User: The target is the UPF0102 protein EQM14_07320 from Bacillota, possibly just one domain: MNNGLGPLGETYAAEYLRKQGFQILERNYRSRFGEIDIIAENGQYIVFAEVKTRRASSLAEPEEAVTPGKQKKIAKTALLYLQKHPTRLQPRFDVIGIVAAGTGSAVQSLRHVKDAFSYPSYY

The starting binder is an antibody Fv: VH: QVQLQESGPGLVKPSETLSLTCTVSGGSVHVHNWSWIRQPPGKGLEWIGYINKLRVTYYNPSLKSRVTISVDTAKNQFSLNLNSVTAADTAVYYCARERPMVNRRGQPSQVYDVWGQGTPVTVSS VL: DIVMTQSPLSLPVTPGEPASMSCRSSQSLLDSSGRQLLDWYLQKPGQSPQLLIYLASSLASGVSDRFSGSGSGTNFTLKISRVEAEDVGVYYCMQLRRLFDTFGPGTKVDIK

The predicted pose of the binder on its target:
Amino acid sequence: MNNGLGPLGETYAAEYLRKQGFQILERNYRSRFGEIDIIAENGQYIVFAEVKTRRASSLAEPEEAVTPGKQKKIAKTALLYLQKHPTRLQPRFDVIGIVAAGTGSAVQSLRHVKDAFSYPSYY
Amino acid sequence: QVQLQESGPGLVKPSETLSLTCTVSGGSVHVHNWSWIRQPPGKGLEWIGYINKLRVTYYNPSLKSRVTISVDTAKNQFSLNLNSVTAADTAVYYCARERPMVNRRGQPSQVYDVWGQGTPVTVSS
Amino acid sequence: DIVMTQSPLSLPVTPGEPASMSCRSSQSLLDSSGRQLLDWYLQKPGQSPQLLIYLASSLASGVSDRFSGSGSGTNFTLKISRVEAEDVGVYYCMQLRRLFDTFGPGTKVDIK
């Protein structure tokens, strides 16, 4: 059985970001270091977003911190993206937590954590 | 209130490296994008390059091979190195903060809202 | 590359009277979201530049409403409704449409 929860959450998060005035630049951007779920920009920030999706029946908290190891992979991937796609926008790392209904494709809640982590040793 | 102050030697010999530092006070260097801009005597402003909070740099193509911009978070500073200088590099050098702004219509932009006072540099033998 | 031009390069003015200056770009500064990505800076004698206007027409904080900006695409205008002695200096436009930020050559405003 395919688990379609991740793609559902990413699609919902992308539409949410568009409604917030973002232009989606990339989805599932991969590098040798890792992957970024959504890259978007709004004229002030270029945002590298991690999307976390759960069913409402899950015991796990809907908003879990991105681990330091995952933060490093996201930051290294973002660095590669910025080297290939010059921009004057300020970089920002966001987390979008989505709780899907117990069944089907309905979304019960969304939480957008802006500037959720930083990576001060990025150079 | 954020303030920027350039420092460095005012005289540099041809073929040497020009090294300038911008000290940030009243704010943090790792929060915004930071630029170097210069003005040759009697001439207009020329953008040199900038560095973002991920330490990614973008440089004016005419200077790209000779320019390095870096950040020292411990000293709350960012710096410019310009290699192999000539008389054409004689200018006043400014550091500037670039930050996001939103106008009354909700339209976003990036602006140079804080500038250092500028430091004159002469390239002469 | 976007080439910026300004006219006039020298603008003698009389205190109390209006003044106007132009900025042109070799390519449109309009982006897909409808922004006009042009800023105006004033450099007073002996000082560093200061922001006057961003997004073609938005006044920066603390800037007198005697200043106004207008224009679209490739043609932009800065106006001073009543010139004051403190308005002397060089006015630069700057494009932000392309990453390689580009300043115009400046319009030098002097009292007659």

How does it sit?

Model: It surrounds the target's Arg88, which forms salt bridges with H:Glu98 and L:Asp101. CDR-H2 lies against Leu79, Leu82, Pro91 and Phe93, while CDR-H3 reaches Gly43 and Gln44. H: and L: mark the heavy and light chains, each numbered sequentially; unprefixed residues are the target's. All structures and outcomes here are computed predictions, untested by experiment. Each trial is compared with the reference, the best design so far.

User: What do the swaps H:Y58W and L:R35K do?

Model: H:Tyr58 hydrogen-bonds to Leu82's backbone and rests on Pro86; L:Arg35 grazes Gly43. Predicted binding is weaker, and no reliable pose emerges. Tryptophan may be too bulky here, though either swap could be responsible.

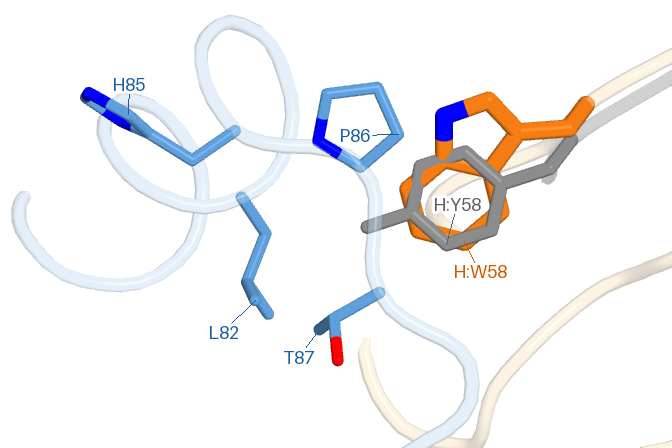
H:Y58W near Leu82 and Pro86, with old side chains gray, new ones orange and target residues blue. Throughout, dashed lines are the polar contacts of just the one model drawn; only those that persist from model to model count as bonds in the text.

User: And H:N33S with H:P108S?

Model: H:Asn33 hydrogen-bonds to Arg88's backbone, and H:Pro108 lies against Gly43 and Gln44. The pair weakens predicted binding and leaves the pose uncertain. Serine may be too short at H:33, or loosen CDR-H3 at H:108.

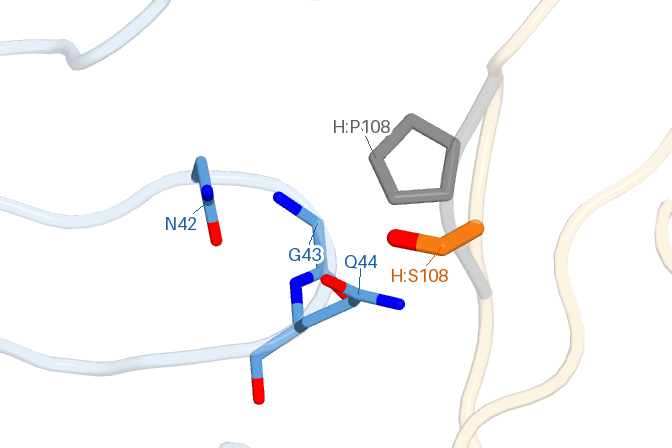
H:P108S beside Asn42, Gly43 and Gln44.

User: What about H:K53W, H:V56D and H:P100R?

Model: H:Lys53 pairs with Asp115 and hydrogen-bonds to Pro91's backbone. H:Val56 touches Leu79 and Leu82, and H:Pro100 touches Gln44 and Gln90. Predicted binding is much weaker, with no dependable pose. Losing a salt bridge and putting charge against leucines are both plausible costs.

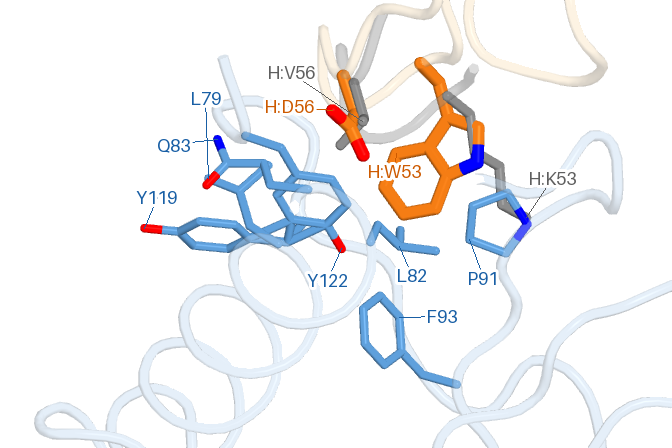
H:K53W and H:V56D overlaid on the earlier pose, near Leu79, Leu82 and Pro91.

User: How about H:Y112F with L:L96G?

Model: H:Tyr112 only brushes Arg88, while L:Leu96 packs against it. Predicted binding is stronger, so this becomes the reference. Both new residues make little contact with Arg88, but H:Gln110's backbone now hydrogen-bonds to it, and H:His30 and H:Thr73 reach Tyr122. Trimming these side chains may let the arginine settle better.

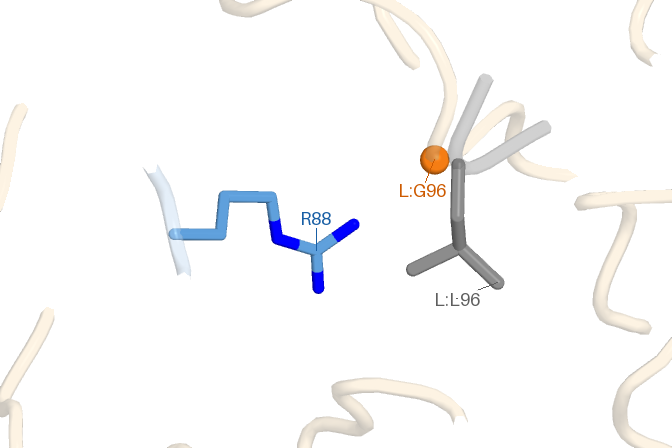
L:L96G next to Arg88.

User: What happens with H:V31A, H:R99L and H:P108N?

Model: H:Val31 and H:Arg99 skim Gln90; H:Pro108 meets Gly43 and Gln44. The result is much weaker predicted binding. H:Asn108 keeps those neighbors, but the Tyr122 contacts and H:Glu98's backbone bond to Gln90 disappear. A change in CDR-H3's shape could be the cause.

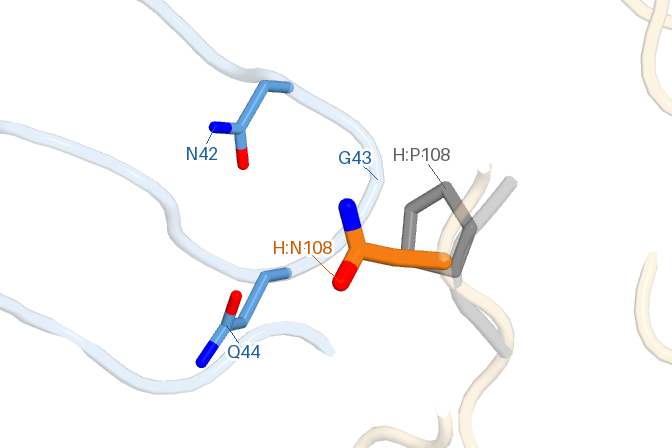
H:P108N alongside Gly43 and Gln44.

User: And H:N33R, H:Y58D and L:L99F?

Model: H:Asn33 bonds to Arg88's backbone and touches Gln90, H:Tyr58 holds Leu82 and Pro86, and L:Leu99 contacts Pro86 and Arg88. Predicted binding becomes much weaker, and the pose is unresolved. A second arginine beside Arg88 could crowd and repel it, but the other swaps may contribute.

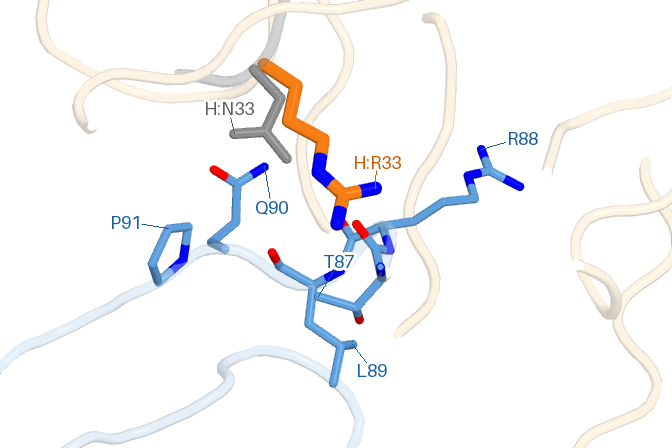
H:N33R overlaid on the earlier pose, near Arg88 and Gln90.

User: What comes of H:E98D with L:S33R?

Model: H:Glu98 makes a salt bridge with Arg88 and a backbone bond to Gln90. L:Ser33 has no lasting contact. Together they give stronger predicted binding and a new reference. H:Asp98 keeps the bridge, though the Gln90 bond and Tyr122 contacts go. L:Arg33 pairs with Glu41, hydrogen-bonds to the backbones of Gly21 and Glu41, and lies along Asn42 and Gly43. That added anchor is a likely contributor, although neither swap appears alone.

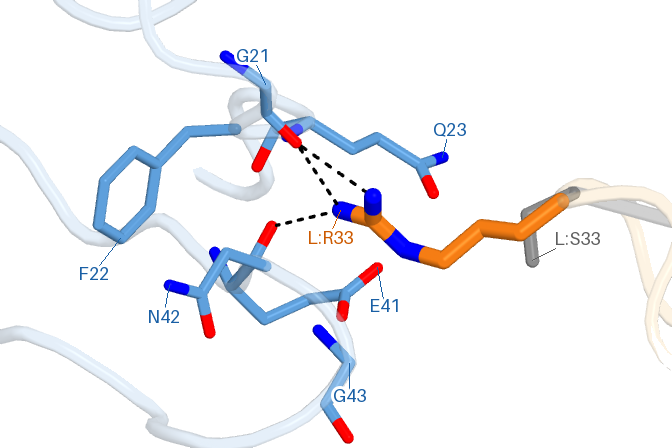
L:S33R among Gly21, Glu41, Asn42 and Gly43.

User: What about H:Y58D with L:L99Y?

Model: H:Tyr58 bonds to Leu82's backbone and covers Leu82 and Pro86; L:Leu99 also touches Pro86. Predicted binding is far weaker. Both replacements still meet Pro86, but the Leu82 contacts vanish, as does H:Tyr50's bond to Arg88. Aspartate may suit this nonpolar surface poorly, or the larger ring at L:99 may displace its neighbors.

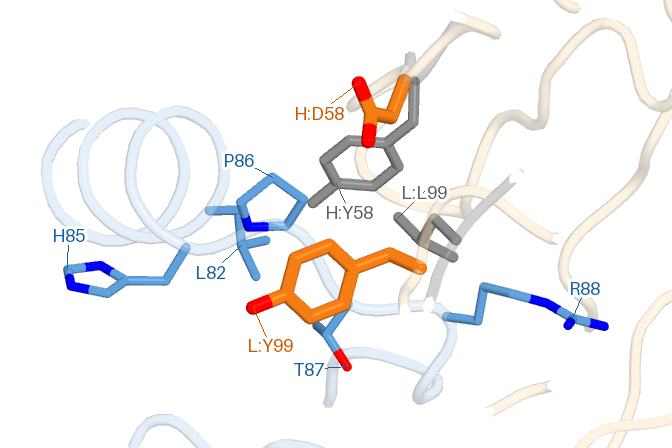
H:Y58D and L:L99Y around Leu82, Pro86 and Arg88.

User: And H:P100Y with H:F112Y?

Model: H:Pro100 sits against Gln44 and Gln90, and H:Phe112 now packs against Arg88. This trial has weaker predicted binding. H:Tyr100 keeps only Gln44, while H:Tyr112 hardly reaches Arg88. The restored hydroxyl or the missing proline may disturb the fit.

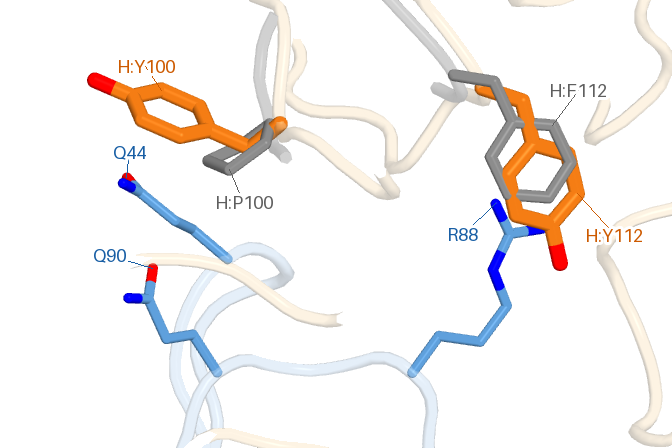
H:P100Y and H:F112Y with Gln44, Arg88 and Gln90.

User: How do H:Y50F and H:Y58G fare?

Model: H:Tyr50 hydrogen-bonds to the backbones of Thr87 and Arg88; H:Tyr58 holds Leu82 and Pro86. Predicted binding is essentially unchanged, and the reference stays. H:Phe50 just grazes Thr87 and H:Gly58 has no stable contact. New contacts may compensate: H:Val56 with Gln83, L:Ser32 with Gln23, and L:Leu99 with Arg88. Neither tyrosine appears indispensable.

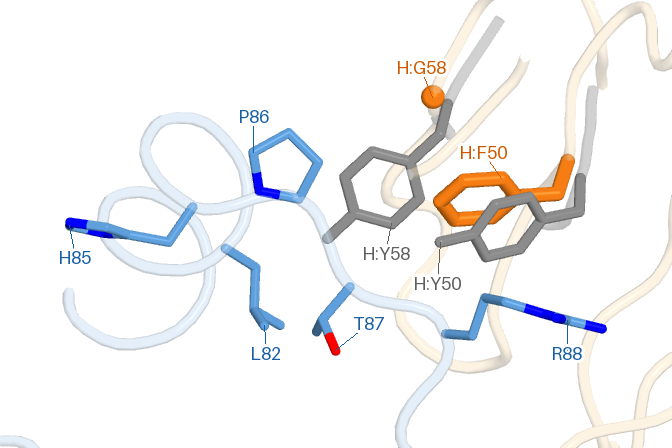
H:Y58G and H:Y50F near Leu82, Pro86, Thr87 and Arg88.

User: What about H:N52W with H:P108S?

Model: H:Asn52 rests on Pro91, and H:Pro108 on Gly43 and Gln44. Much weaker binding is predicted, without a trustworthy pose. Tryptophan may not fit beside Pro91, but H:P108S also appeared in an earlier trial with an uncertain pose.

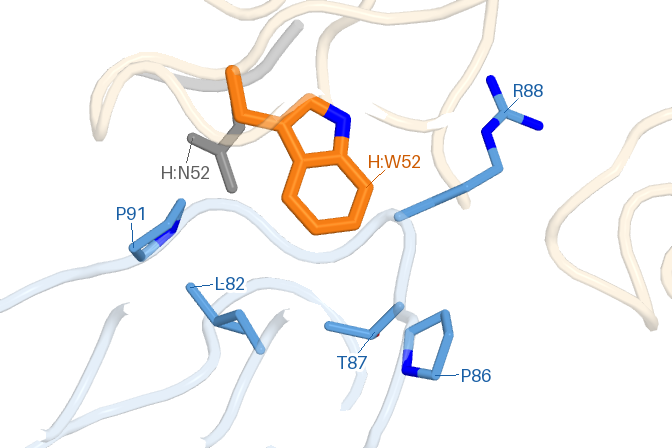
H:N52W near Arg88 and Pro91.

User: And H:Y58I with L:S32V?

Model: H:Tyr58 spans Leu82 and Pro86, while L:Ser32 brushes Gln23. Predicted binding comes out weaker. H:Ile58 retains only Pro86, L:Val32 has no persistent contact, and H:Leu54 loses Leu79. Since the glycine variant also gave up Leu82, that loss alone does not explain the result.

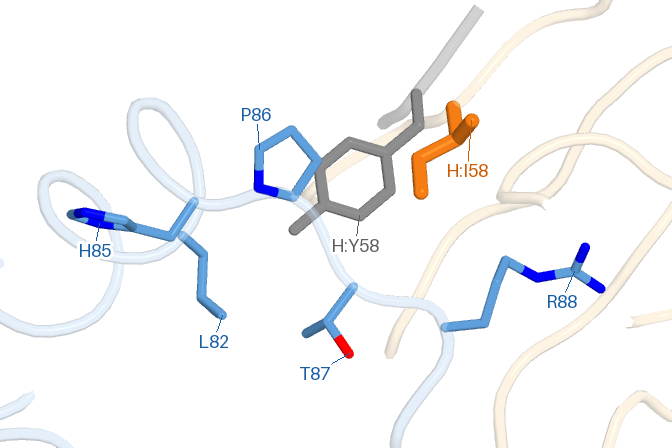
H:Y58I beside Leu82 and Pro86.

User: What do H:V31P and H:F112R do?

Model: H:Val31 lightly touches Gln90, and H:Phe112 lies against Arg88. They make predicted binding weaker. H:Pro31 still skims Gln90, but H:Arg112 puts positive charge beside Arg88, and H:Asp98's salt bridge is lost. Repulsion is a likely reason.

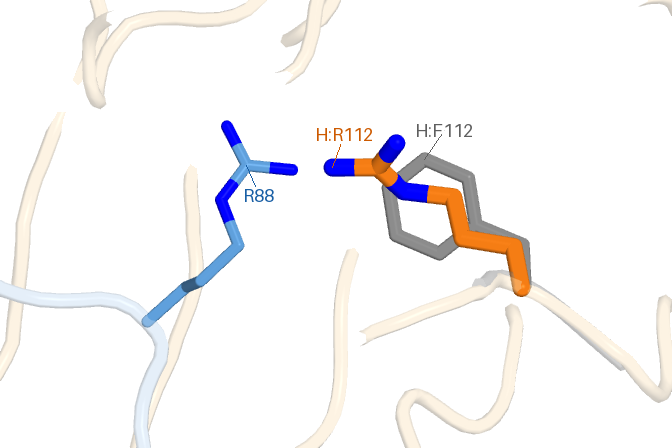
H:F112R next to Arg88.

User: How about H:L54F, H:Y58F and H:D98Y?

Model: H:Leu54 touches Leu79, Pro91 and Phe93, H:Tyr58 bonds to Leu82's backbone, and H:Asp98 pairs with Arg88. Predicted binding is weaker. H:Phe54 spreads further, reaching Phe48, Ala78 and Tyr119 among others, but H:Phe58 keeps only Pro86, and H:Tyr98 touches Arg88 without balancing its charge. The lost polar bonds may outweigh the extra packing.

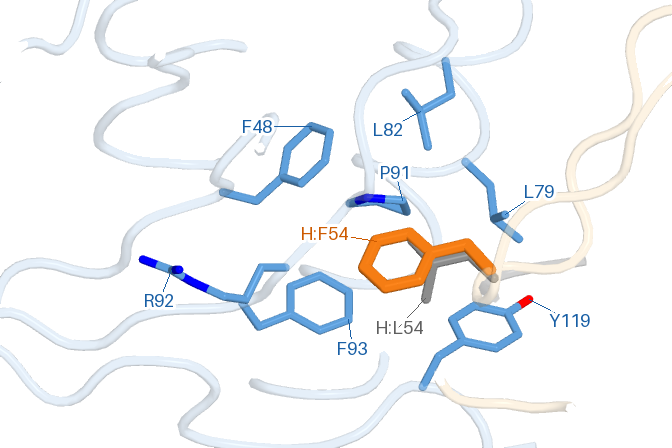
H:L54F among Phe48, Leu82, Pro91, Phe93 and Tyr119.

User: And H:V31S, H:N33Q and L:D101L?

Model: H:Val31 grazes Gln90, H:Asn33 bonds to Arg88's backbone, and L:Asp101 no longer has a steady partner. Stronger binding is predicted, and all three swaps enter the reference. H:Ser31 makes no lasting contact, H:Gln33 keeps the backbone bond, and L:Leu101 packs against Arg88. H:Pro100 gains Tyr45 and H:Val102 gains Gln44, though H:Tyr50 lets go of Arg88. Replacing an idle charge with nonpolar packing may help, but the swaps' effects cannot be separated.

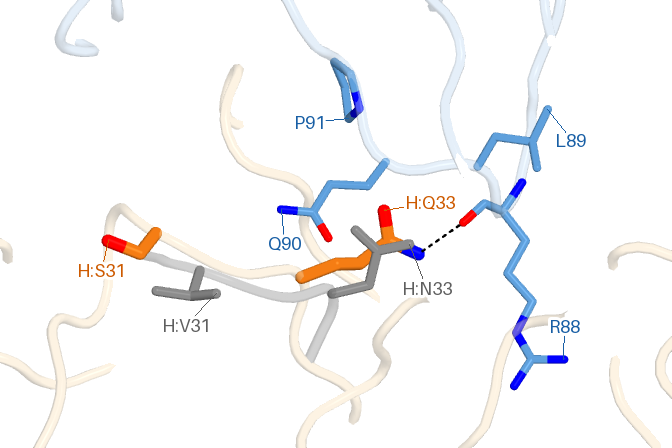
H:N33Q and H:V31S near Arg88 and Gln90.

User: Which design is best overall?

Model: That last reference, with a confidently modelled interface and much stronger predicted binding than the start: VH: QVQLQESGPGLVKPSETLSLTCTVSGGSVHSHQWSWIRQPPGKGLEWIGYINKLRVTYYNPSLKSRVTISVDTAKNQFSLNLNSVTAADTAVYYCARDRPMVNRRGQPSQVFDVWGQGTPVTVSS VL: DIVMTQSPLSLPVTPGEPASMSCRSSQSLLDSRGRQLLDWYLQKPGQSPQLLIYLASSLASGVSDRFSGSGSGTNFTLKISRVEAEDVGVYYCMQGRRLFLTFGPGTKVDIK

It carries H:V31S, H:N33Q, H:E98D, H:Y112F, L:S33R, L:L96G and L:D101L.

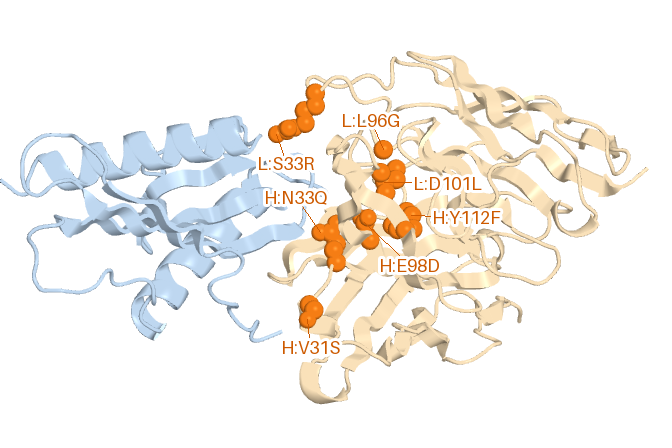
The final complex, with the target pale blue, the binder pale orange and changed side chains as orange spheres.

User: What does this target want from a binder?

Model: The predictions favor enclosing Arg88 with an acid at H:98, an amide at H:33 to bond to its backbone, and leucines at L:99 and L:101. H:Gln110 ties that site to Gly43 and Gln44, and the best designs pair phenylalanine at H:112 with glycine at L:96. They also favor arginine at L:33 facing Glu41, prolines at H:100 and H:108 against Gln44, and nonpolar residues at H:54 and H:56 over the patch that includes Leu79, Leu82, Pro91 and Phe93.

They argue against positive charge beside Arg88, losing its acidic partner, aspartate at H:56 or H:58, and large aromatics at H:52, H:53 or L:99. Because every trial combines swaps, each single-position preference remains an inference.